Mutating an antibody Fv against a Paraburkholderia CdiI protein

The target was a CdiI immunity protein domain-containing protein from Paraburkholderia, possibly just one domain of it, and the binder was an antibody Fv. All structures and outcomes here were predicted by computer, and none was tested at the bench.

Target: MKYYDLGQLIGGYFNEDFDYWGNTIEELVRACASGCTPEMINATVADIDRFKSDHAGNLDAAFEQEFGYQCDPTAWEQTTEAFLDKLKRLLLSE

Starting design: VH: EVQLLESGGGLVQPGGSLRLSCAASGFNLDYLILNWVRQAPGKGLEWVSSIDGNEGTTYYADSVKGRFTISRDNSKNTLYLQMNSLRAEDTAVYYCAGSYDIGSKMVWGQGTTVTVSS VL: DIQMTQSPSSLSASVGDRVTITCRSSQRIGKYLNWYQQKPGKAPKLLIFVASKLKSGVPSRFRGSGSETDFTLTISGLQPEDSATYYCQQSYSTPWTFGGGTKVEIK

In silico complex, binder last:
Amino acid sequence: MKYYDLGQLIGGYFNEDFDYWGNTIEELVRACASGCTPEMINATVADIDRFKSDHAGNLDAAFEQEFGYQCDPTAWEQTTEAFLDKLKRLLLSE
Amino acid sequence: EVQLLESGGGLVQPGGSLRLSCAASGFNLDYLILNWVRQAPGKGLEWVSSIDGNEGTTYYADSVKGRFTISRDNSKNTLYLQMNSLRAEDTAVYYCAGSYDIGSKMVWGQGTTVTVSS
Amino acid sequence: DIQMTQSPSSLSASVGDRVTITCRSSQRIGKYLNWYQQKPGKAPKLLIFVASKLKSGVPSRFRGSGSETDFTLTISGLQPEDSATYYCQQSYSTPWTFGGGTKVEIK
Repeated sequence: MKYYDLGQLIGGYFNEDFDYWGNTIEELVRACASGCTPEMINATVADIDRFKSDHAGNLDAAFEQEFGYQCDPTAWEQTTEAFLDKLKRLLLSE
Repeated sequence: EVQLLESGGGLVQPGGSLRLSCAASGFNLDYLILNWVRQAPGKGLEWVSSIDGNEGTTYYADSVKGRFTISRDNSKNTLYLQMNSLRAEDTAVYYCAGSYDIGSKMVWGQGTTVTVSS
Repeated sequence: DIQMTQSPSSLSASVGDRVTITCRSSQRIGKYLNWYQQKPGKAPKLLIFVASKLKSGVPSRFRGSGSETDFTLTISGLQPEDSATYYCQQSYSTPWTFGGGTKVEIK
């Protein structure tokens, strides 16, 4: 499991029932973080960094392959890189 | 919504073996906690076995320990249940089910029927 | 293992009625409780997760409540299509355990 904690954030919150948690990326990340330990938050941030490093130059295709059935960043008006950067920024501000 | 599809059920004599498969389409099984849940005719739902998404730790109901083995093959995106030393009381519809660790979302397959007839 | 005690085992009610199904766990499970609806010959259908959140597409007449050890599923304004067996299930820890089920019949 290469990106386990990132997979939990995407699969658990950014799915077809996302609107239970909120209507913005900020609200969804806050909902997830409120139930996470600092260790889980740090692991998620590390997974984001590793995902970007592992897939430099191929980020969109890699994201679609790994998480595309749950989440499409363009539905949130983001590029894949901007989406991941925003997730990381929000997780670190909690 | 993603789809789980079970196969491998059938009629088998007591003491026999079967291997059930659960194929995922449209998503990667690696991040899920995966489960087999069964339902005997006219009875409630009974958890059978789980495989942890993070470390791959396996768990079994006491009624199946030592006889059943849960496993997954990441290259085929498929969950398995190897059932050995089958008994009449193992007769049931077997469902595969998956959930994420957080958010508590669940995905279920349609079930495959196992009949153990003495 | 966490034991889930569900009651009643069956009930009969009229269209339009309010019905209440309860589920009690043998230990504290926070809000990690799911409710399922199952019709004969079909796989269980998730209705409610995290004790109170309606799965997308589930009618608002279904409501879940409770936390820790005591949980309730309420159907307000019972409809003919609600005839089914309902199960609670804890998702707090492995092994997952289920309530014994509640069969709801329309009279």

Residues are numbered sequentially along each chain, not by an antibody scheme. In the starting design, heavy Tyr31 of CDR-H1 lay among target Tyr3, Tyr4, Gly7, Glu66 and Phe67. CDR-H3 ran along the target helix bearing Gln8, Gly11, Gly12 and Tyr13. Heavy Lys105 and light Lys55 made salt bridges to an acidic target loop, and light Lys53 rested against target Tyr20. Each new design was made from, and compared with, the best so far, called the working design.

Design 1. Heavy I33D/D101Y changed Ile33, which had no lasting target contact, and Asp101, which hydrogen-bonded to target Tyr4 and Gln8. When the pair went in, predicted affinity rose, and this became the working design. Heavy Asp33 took over the bond to Tyr4, while heavy Tyr101 kept the backbone bond to Gln8. Heavy Lys105 also gained a salt bridge to target Asp17. Moving the carboxylate may have freed position 101 for a ring, though neither mutation was tested alone.

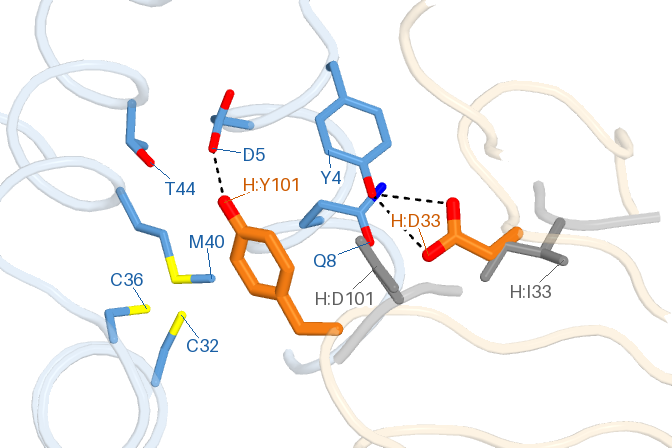
Heavy I33D/D101Y near target Tyr4, Gln8, Cys32, Cys36 and Met40, with old side chains gray, new ones orange and target residues blue. The close-ups each come from a single predicted structure, whose polar contacts are dashed; the text goes by what most predictions agree on, which may be fewer bonds.

Design 2. Heavy F27Y added a hydroxyl to a CDR-H1 ring that only grazed target Tyr69. Against the working design, predicted binding was equivalent, and the mutation was not kept. The new tyrosine brushed target Tyr69 and Gln70, probably too lightly to matter.

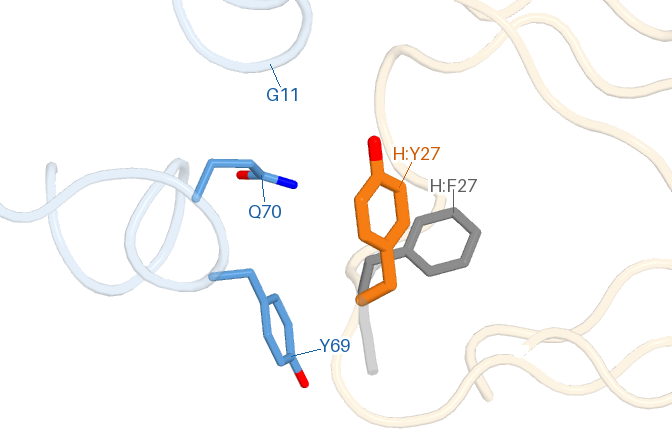
Heavy F27Y with target Gly11, Tyr69 and Gln70.

Design 3. Heavy Y31W/S104Y enlarged two side chains. Tyr31 had sat among target Met1, Tyr3, Tyr4, Gly7, Glu66 and Phe67, hydrogen-bonding to Glu66, and Ser104 had touched target Tyr13. Following these mutations, the target was predicted to be bound worse, so both were dropped. Heavy Trp31 lost Met1, Tyr3 and the Glu66 bond, while heavy Tyr104 left Tyr13 and scarcely reached target Trp21. Either ring may have been a poor fit.

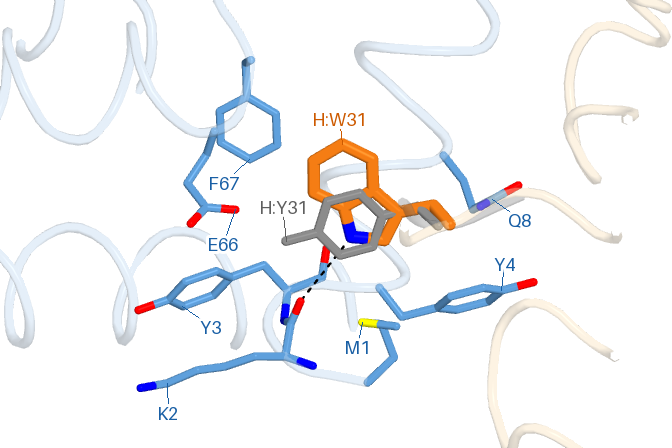
Heavy Y31W with target Met1, Tyr3, Tyr4, Gln8, Glu66 and Phe67.

Design 4. Heavy Y31I put a branched aliphatic side chain in place of that same tyrosine, with its ring contacts and its bond to target Glu66. This variant bound worse in the prediction and was set aside. Isoleucine kept the backbone bond to target Gln8 and stayed near Tyr4 and Gly7, but no longer reached Tyr3, Glu66 or Phe67. Hydrophobicity alone seemed a poor substitute for tyrosine's reach and hydroxyl.

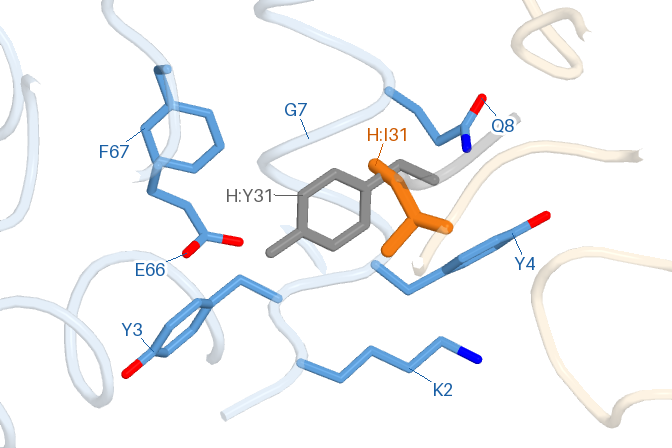
Heavy Y31I with target Tyr3, Tyr4, Gly7, Gln8, Glu66 and Phe67.

Design 5. Heavy S104I and light K53I replaced polar residues that lay against target Tyr13 and Trp21, respectively. The pair was expected to improve binding and was carried forward. Heavy Ile104 now touched both Tyr13 and Trp21, and light Ile53 touched target Tyr20 and Trp21. Nonpolar side chains plausibly covered this aromatic patch better than a hydroxyl and a charge had, although their separate contributions were unknown.

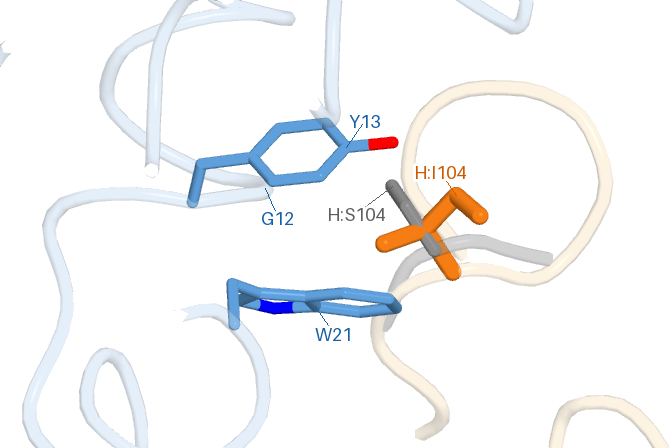
Heavy S104I with target Gly12, Tyr13 and Trp21.

Design 6. Heavy Y31W, this time alone, replaced the tyrosine nestled between the target's N-terminal residues and its Glu66 and Phe67. With tryptophan there, predicted affinity fell sharply, and the working design stood. The complex could not be modelled reliably, so no new contacts could be read. The bulkier ring, lacking a hydroxyl, probably suited the site poorly.

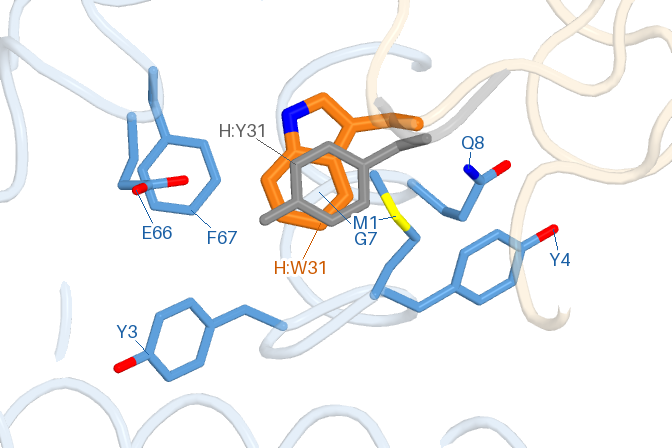
Heavy Y31W with target Met1, Tyr3, Tyr4, Gly7, Glu66 and Phe67.

Design 7. Heavy I102P altered a CDR-H3 residue that by now had no consistent contact with the target. Compared with the working design, predicted binding was stronger, and the proline was kept. It made no regular contact either. Nearby, heavy Ile104 gained target Gly12 and heavy Lys105 gained target Asn15, while heavy Tyr101 lost packing against target Gln8 and Cys36. These mixed shifts did not explain the gain; proline restricts the backbone and may have steadied the loop.

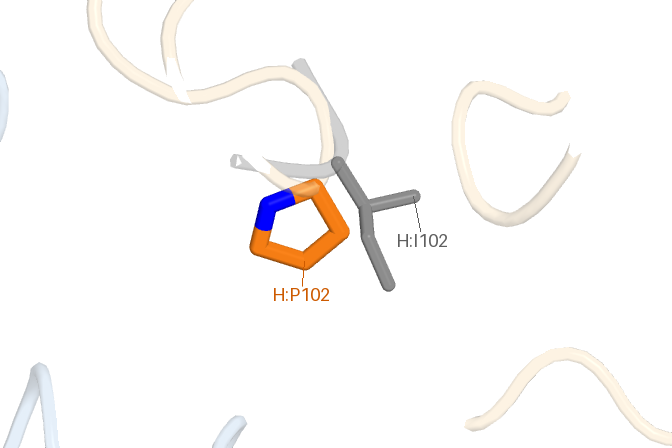
Heavy I102P, with no target residue near enough to be drawn.

Design 8. Heavy I104L/K105T changed Ile104, which covered target Gly12, Tyr13 and Trp21, and Lys105, which touched target Asn15 and formed salt bridges with Glu16 and Asp17. Afterwards the target was predicted to be bound far worse, and neither mutation was retained. Leucine kept the same partners, but threonine merely brushed Asn15. The missing salt bridges were the likelier cause, though the pair could not prove it.

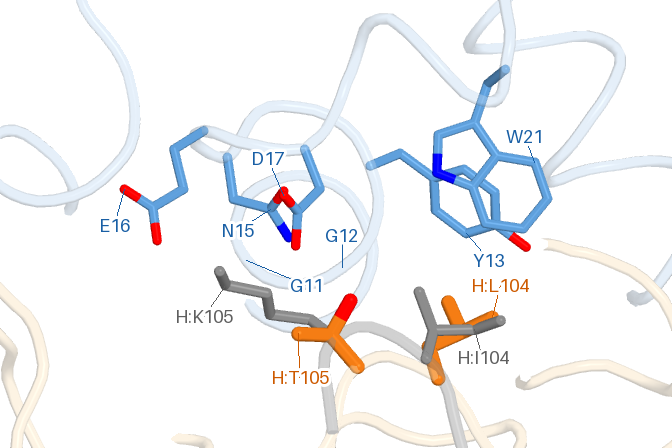
Heavy I104L/K105T with target Gly12, Tyr13, Asn15, Glu16, Asp17 and Trp21.

Design 9. Heavy F27Y was combined with light V50R. Phe27 had grazed target Tyr69, and Val50 had rested on target Trp21. This variant was predicted to bind far worse and was discarded. Heavy Tyr27 lay closer against Tyr69 and light Arg50 still met Trp21, but heavy Ile104 lost target Tyr13. Since F27Y had been neutral in an earlier background, suspicion fell on the long, charged arginine crowding the aromatic patch.

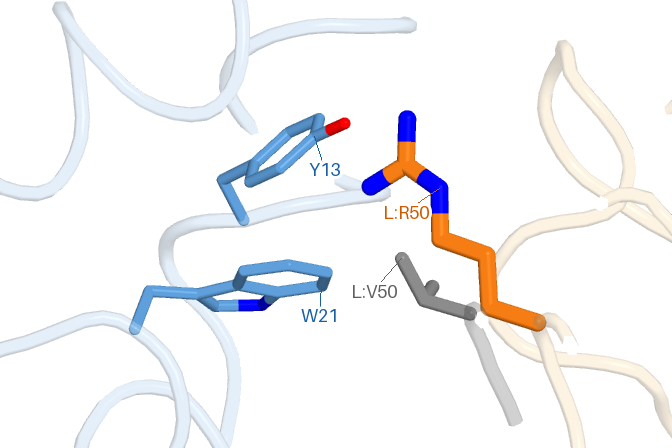
Light V50R with target Tyr13 and Trp21.

Design 10. Heavy Y31N/Y100A removed two rings. Tyr31 had filled the site beside target Tyr4 and Phe67, and Tyr100 had lain over target Gln8, Gly11 and Gly12 while hydrogen-bonding to Gln70. The pair was expected to weaken binding greatly and was not adopted. No trustworthy binding arrangement emerged. Glycines leave a helix face open for a flat ring, and alanine probably could not cover it, but the change at heavy position 31 could also have accounted for the loss.

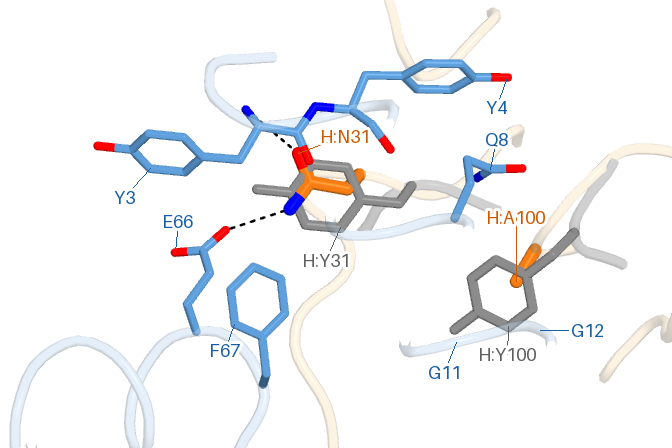
Heavy Y31N/Y100A with target Tyr4, Gln8, Gly11, Gly12, Glu66 and Phe67.

Design 11. Light Y32W/F49R changed Tyr32, which skimmed target Ser34 and Gly35, and the framework residue Phe49, which lay against target Tyr20 and Trp21. When both went in, predicted affinity dropped steeply, so the working design stayed. Light Trp32 settled onto Gly35, but light Arg49 made only glancing contact with the two rings, and heavy Lys105 lost target Asn15 and Asp17. Trading aromatic packing for a charge seemed the more probable culprit.

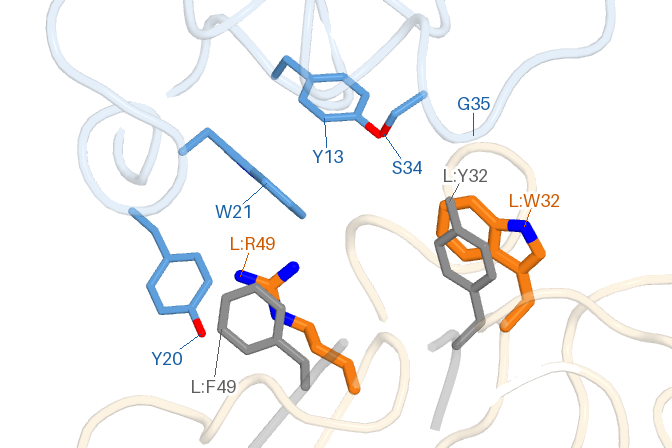
Light Y32W/F49R with target Tyr20, Trp21, Ser34 and Gly35.

Design 12. Heavy N54H and light I53M changed Asn54, which touched target Tyr4 and made a backbone-to-backbone hydrogen bond with Met1, and Ile53, which covered target Tyr20 and Trp21. Set against the working design, the variant was computed to be equivalent and was not kept. Both new residues preserved those contacts, and heavy Gly53 added a backbone bond to Met1. The two positions appeared to tolerate some variation.

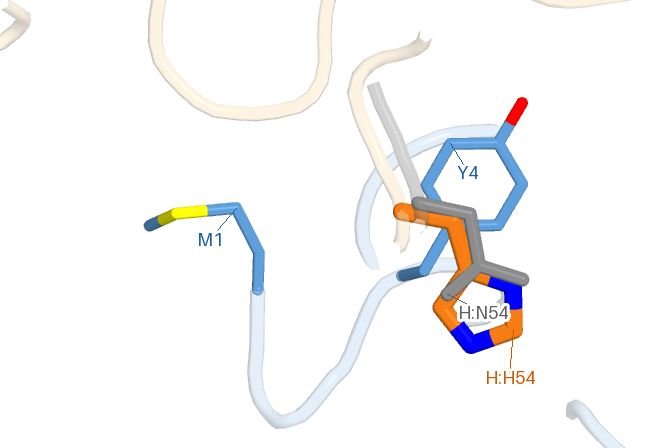
Heavy N54H with target Met1 and Tyr4.

Design 13. Light S56M replaced a serine whose backbone hydrogen-bonded to target Tyr20. Following the mutation, the target was predicted to be bound about as well as before, and serine stayed. Methionine made the same bond and added nothing, as might be expected when the main chain supplies the contact.

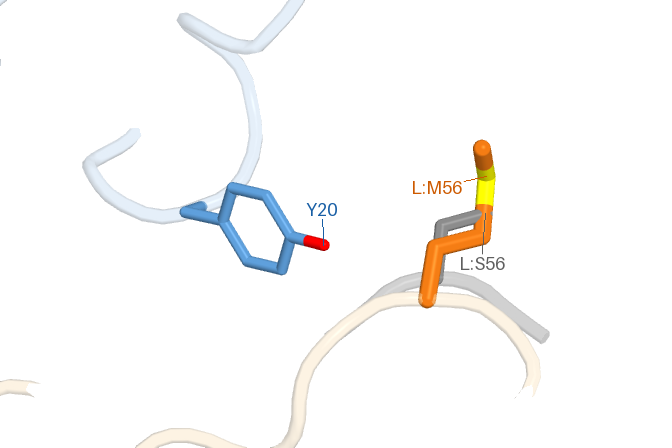
Light S56M with target Tyr20.

Design 14. Heavy D33R/I104M reversed the charge of Asp33, the hydrogen-bond partner of target Tyr4, and replaced Ile104, which met target Gly12, Tyr13 and Trp21. This variant bound far worse in the model and was abandoned. Heavy Arg33 hardly reached Tyr4, heavy Met104 lost Gly12, and heavy Asp30 and Tyr31 both lost target Met1. Arginine cannot accept a hydrogen bond as a carboxylate does, which may have mattered, but the methionine could have contributed too.

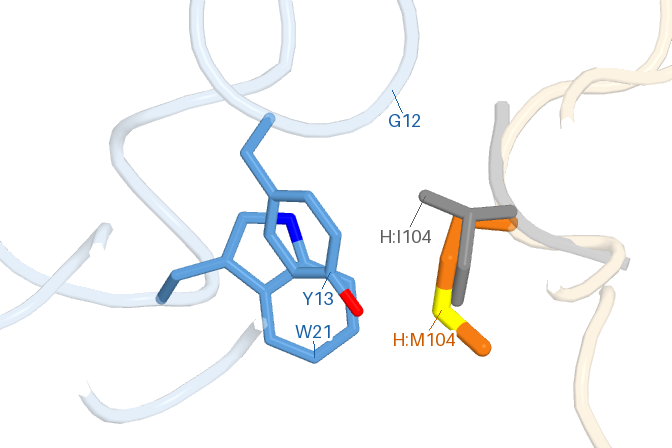
Heavy I104M with target Gly12, Tyr13 and Trp21.

Design 15. Heavy S99E lengthened a CDR-H3 residue that had no persistent target contact. It was expected to improve binding and joined the working design. The glutamate only grazed target Gln8, but heavy Tyr101 regained its packing against Gln8, reached target Leu9 and hydrogen-bonded to the Leu9 backbone. The benefit therefore looked indirect, perhaps through better seating of that ring.

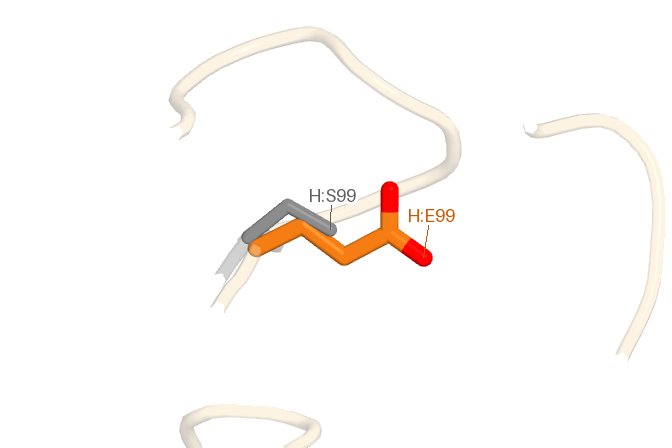
Heavy S99E, with no target residue within drawing range.

Design 16. Heavy K105N replaced the lysine that touched target Gly12 and Asn15 and paired with Glu16 and Asp17. With asparagine in its place, predicted affinity fell a long way, and lysine was retained. Heavy Asn105 hydrogen-bonded to the backbone of target Gly11, but the salt bridges vanished, as did the bond from heavy Tyr101 to target Leu9. Like the threonine result, this suggested that a short, neutral side chain could not serve the acidic loop.

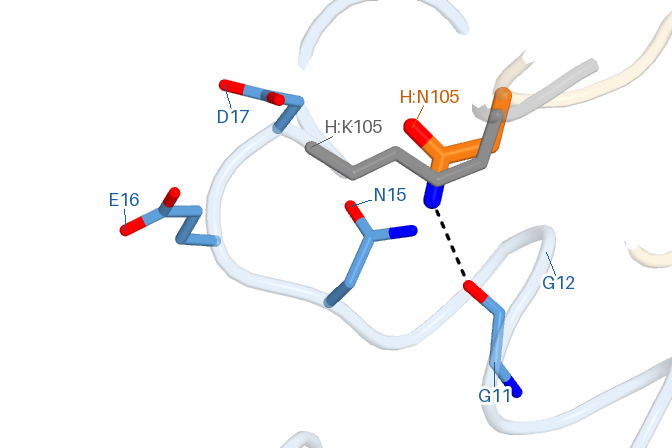
Heavy K105N with target Gly11, Gly12, Asn15, Glu16 and Asp17.

The best overall was design 15, carrying heavy I33D/S99E/D101Y/I102P/S104I and light K53I. It was predicted to bind far better than the starting design, with a confidently modelled interface.

Final design: VH: EVQLLESGGGLVQPGGSLRLSCAASGFNLDYLDLNWVRQAPGKGLEWVSSIDGNEGTTYYADSVKGRFTISRDNSKNTLYLQMNSLRAEDTAVYYCAGEYYPGIKMVWGQGTTVTVSS VL: DIQMTQSPSSLSASVGDRVTITCRSSQRIGKYLNWYQQKPGKAPKLLIFVASILKSGVPSRFRGSGSETDFTLTISGLQPEDSATYYCQQSYSTPWTFGGGTKVEIK

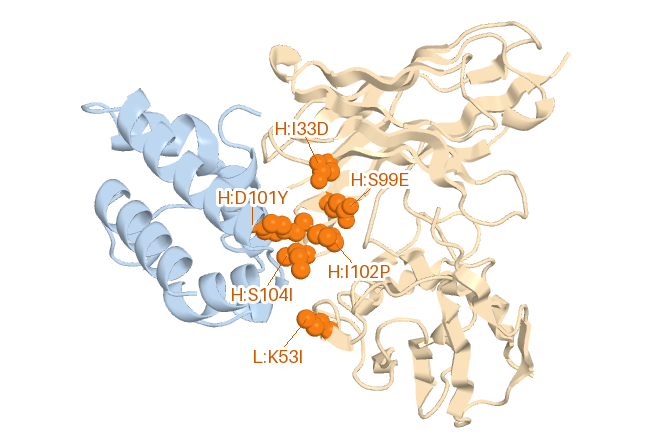
The whole final complex, with the target pale blue, the binder pale orange and side chains that differ from the start shown as orange spheres.

The predictions favored tyrosine at heavy 31, reaching from the target's N-terminus to Glu66 and Phe67, and a long, positive side chain at heavy 105, facing target Glu16 and Asp17. Single mutations supported both. They also favored heavy Glu99 and Pro102, which probably acted by shaping CDR-H3.

Evidence from paired mutations was less certain. It favored a hydrogen-bond acceptor at heavy 33 for target Tyr4, a ring at heavy 100 over target Gly11 and Gly12, and tyrosine at heavy 101, which ended up among target Gln8, Leu9, Tyr13, Cys32, Cys36 and Met40. The target's Tyr13, Tyr20 and Trp21 patch appeared to want nonpolar cover from heavy Ile104 and light Phe49, Val50 and Ile53. Heavy 27 and 54 and light 56 seemed tolerant of the changes tried. The predictions argued against replacing heavy Tyr31, neutralizing heavy Lys105 and, more tentatively, putting arginine at heavy 33 or beside the aromatic patch.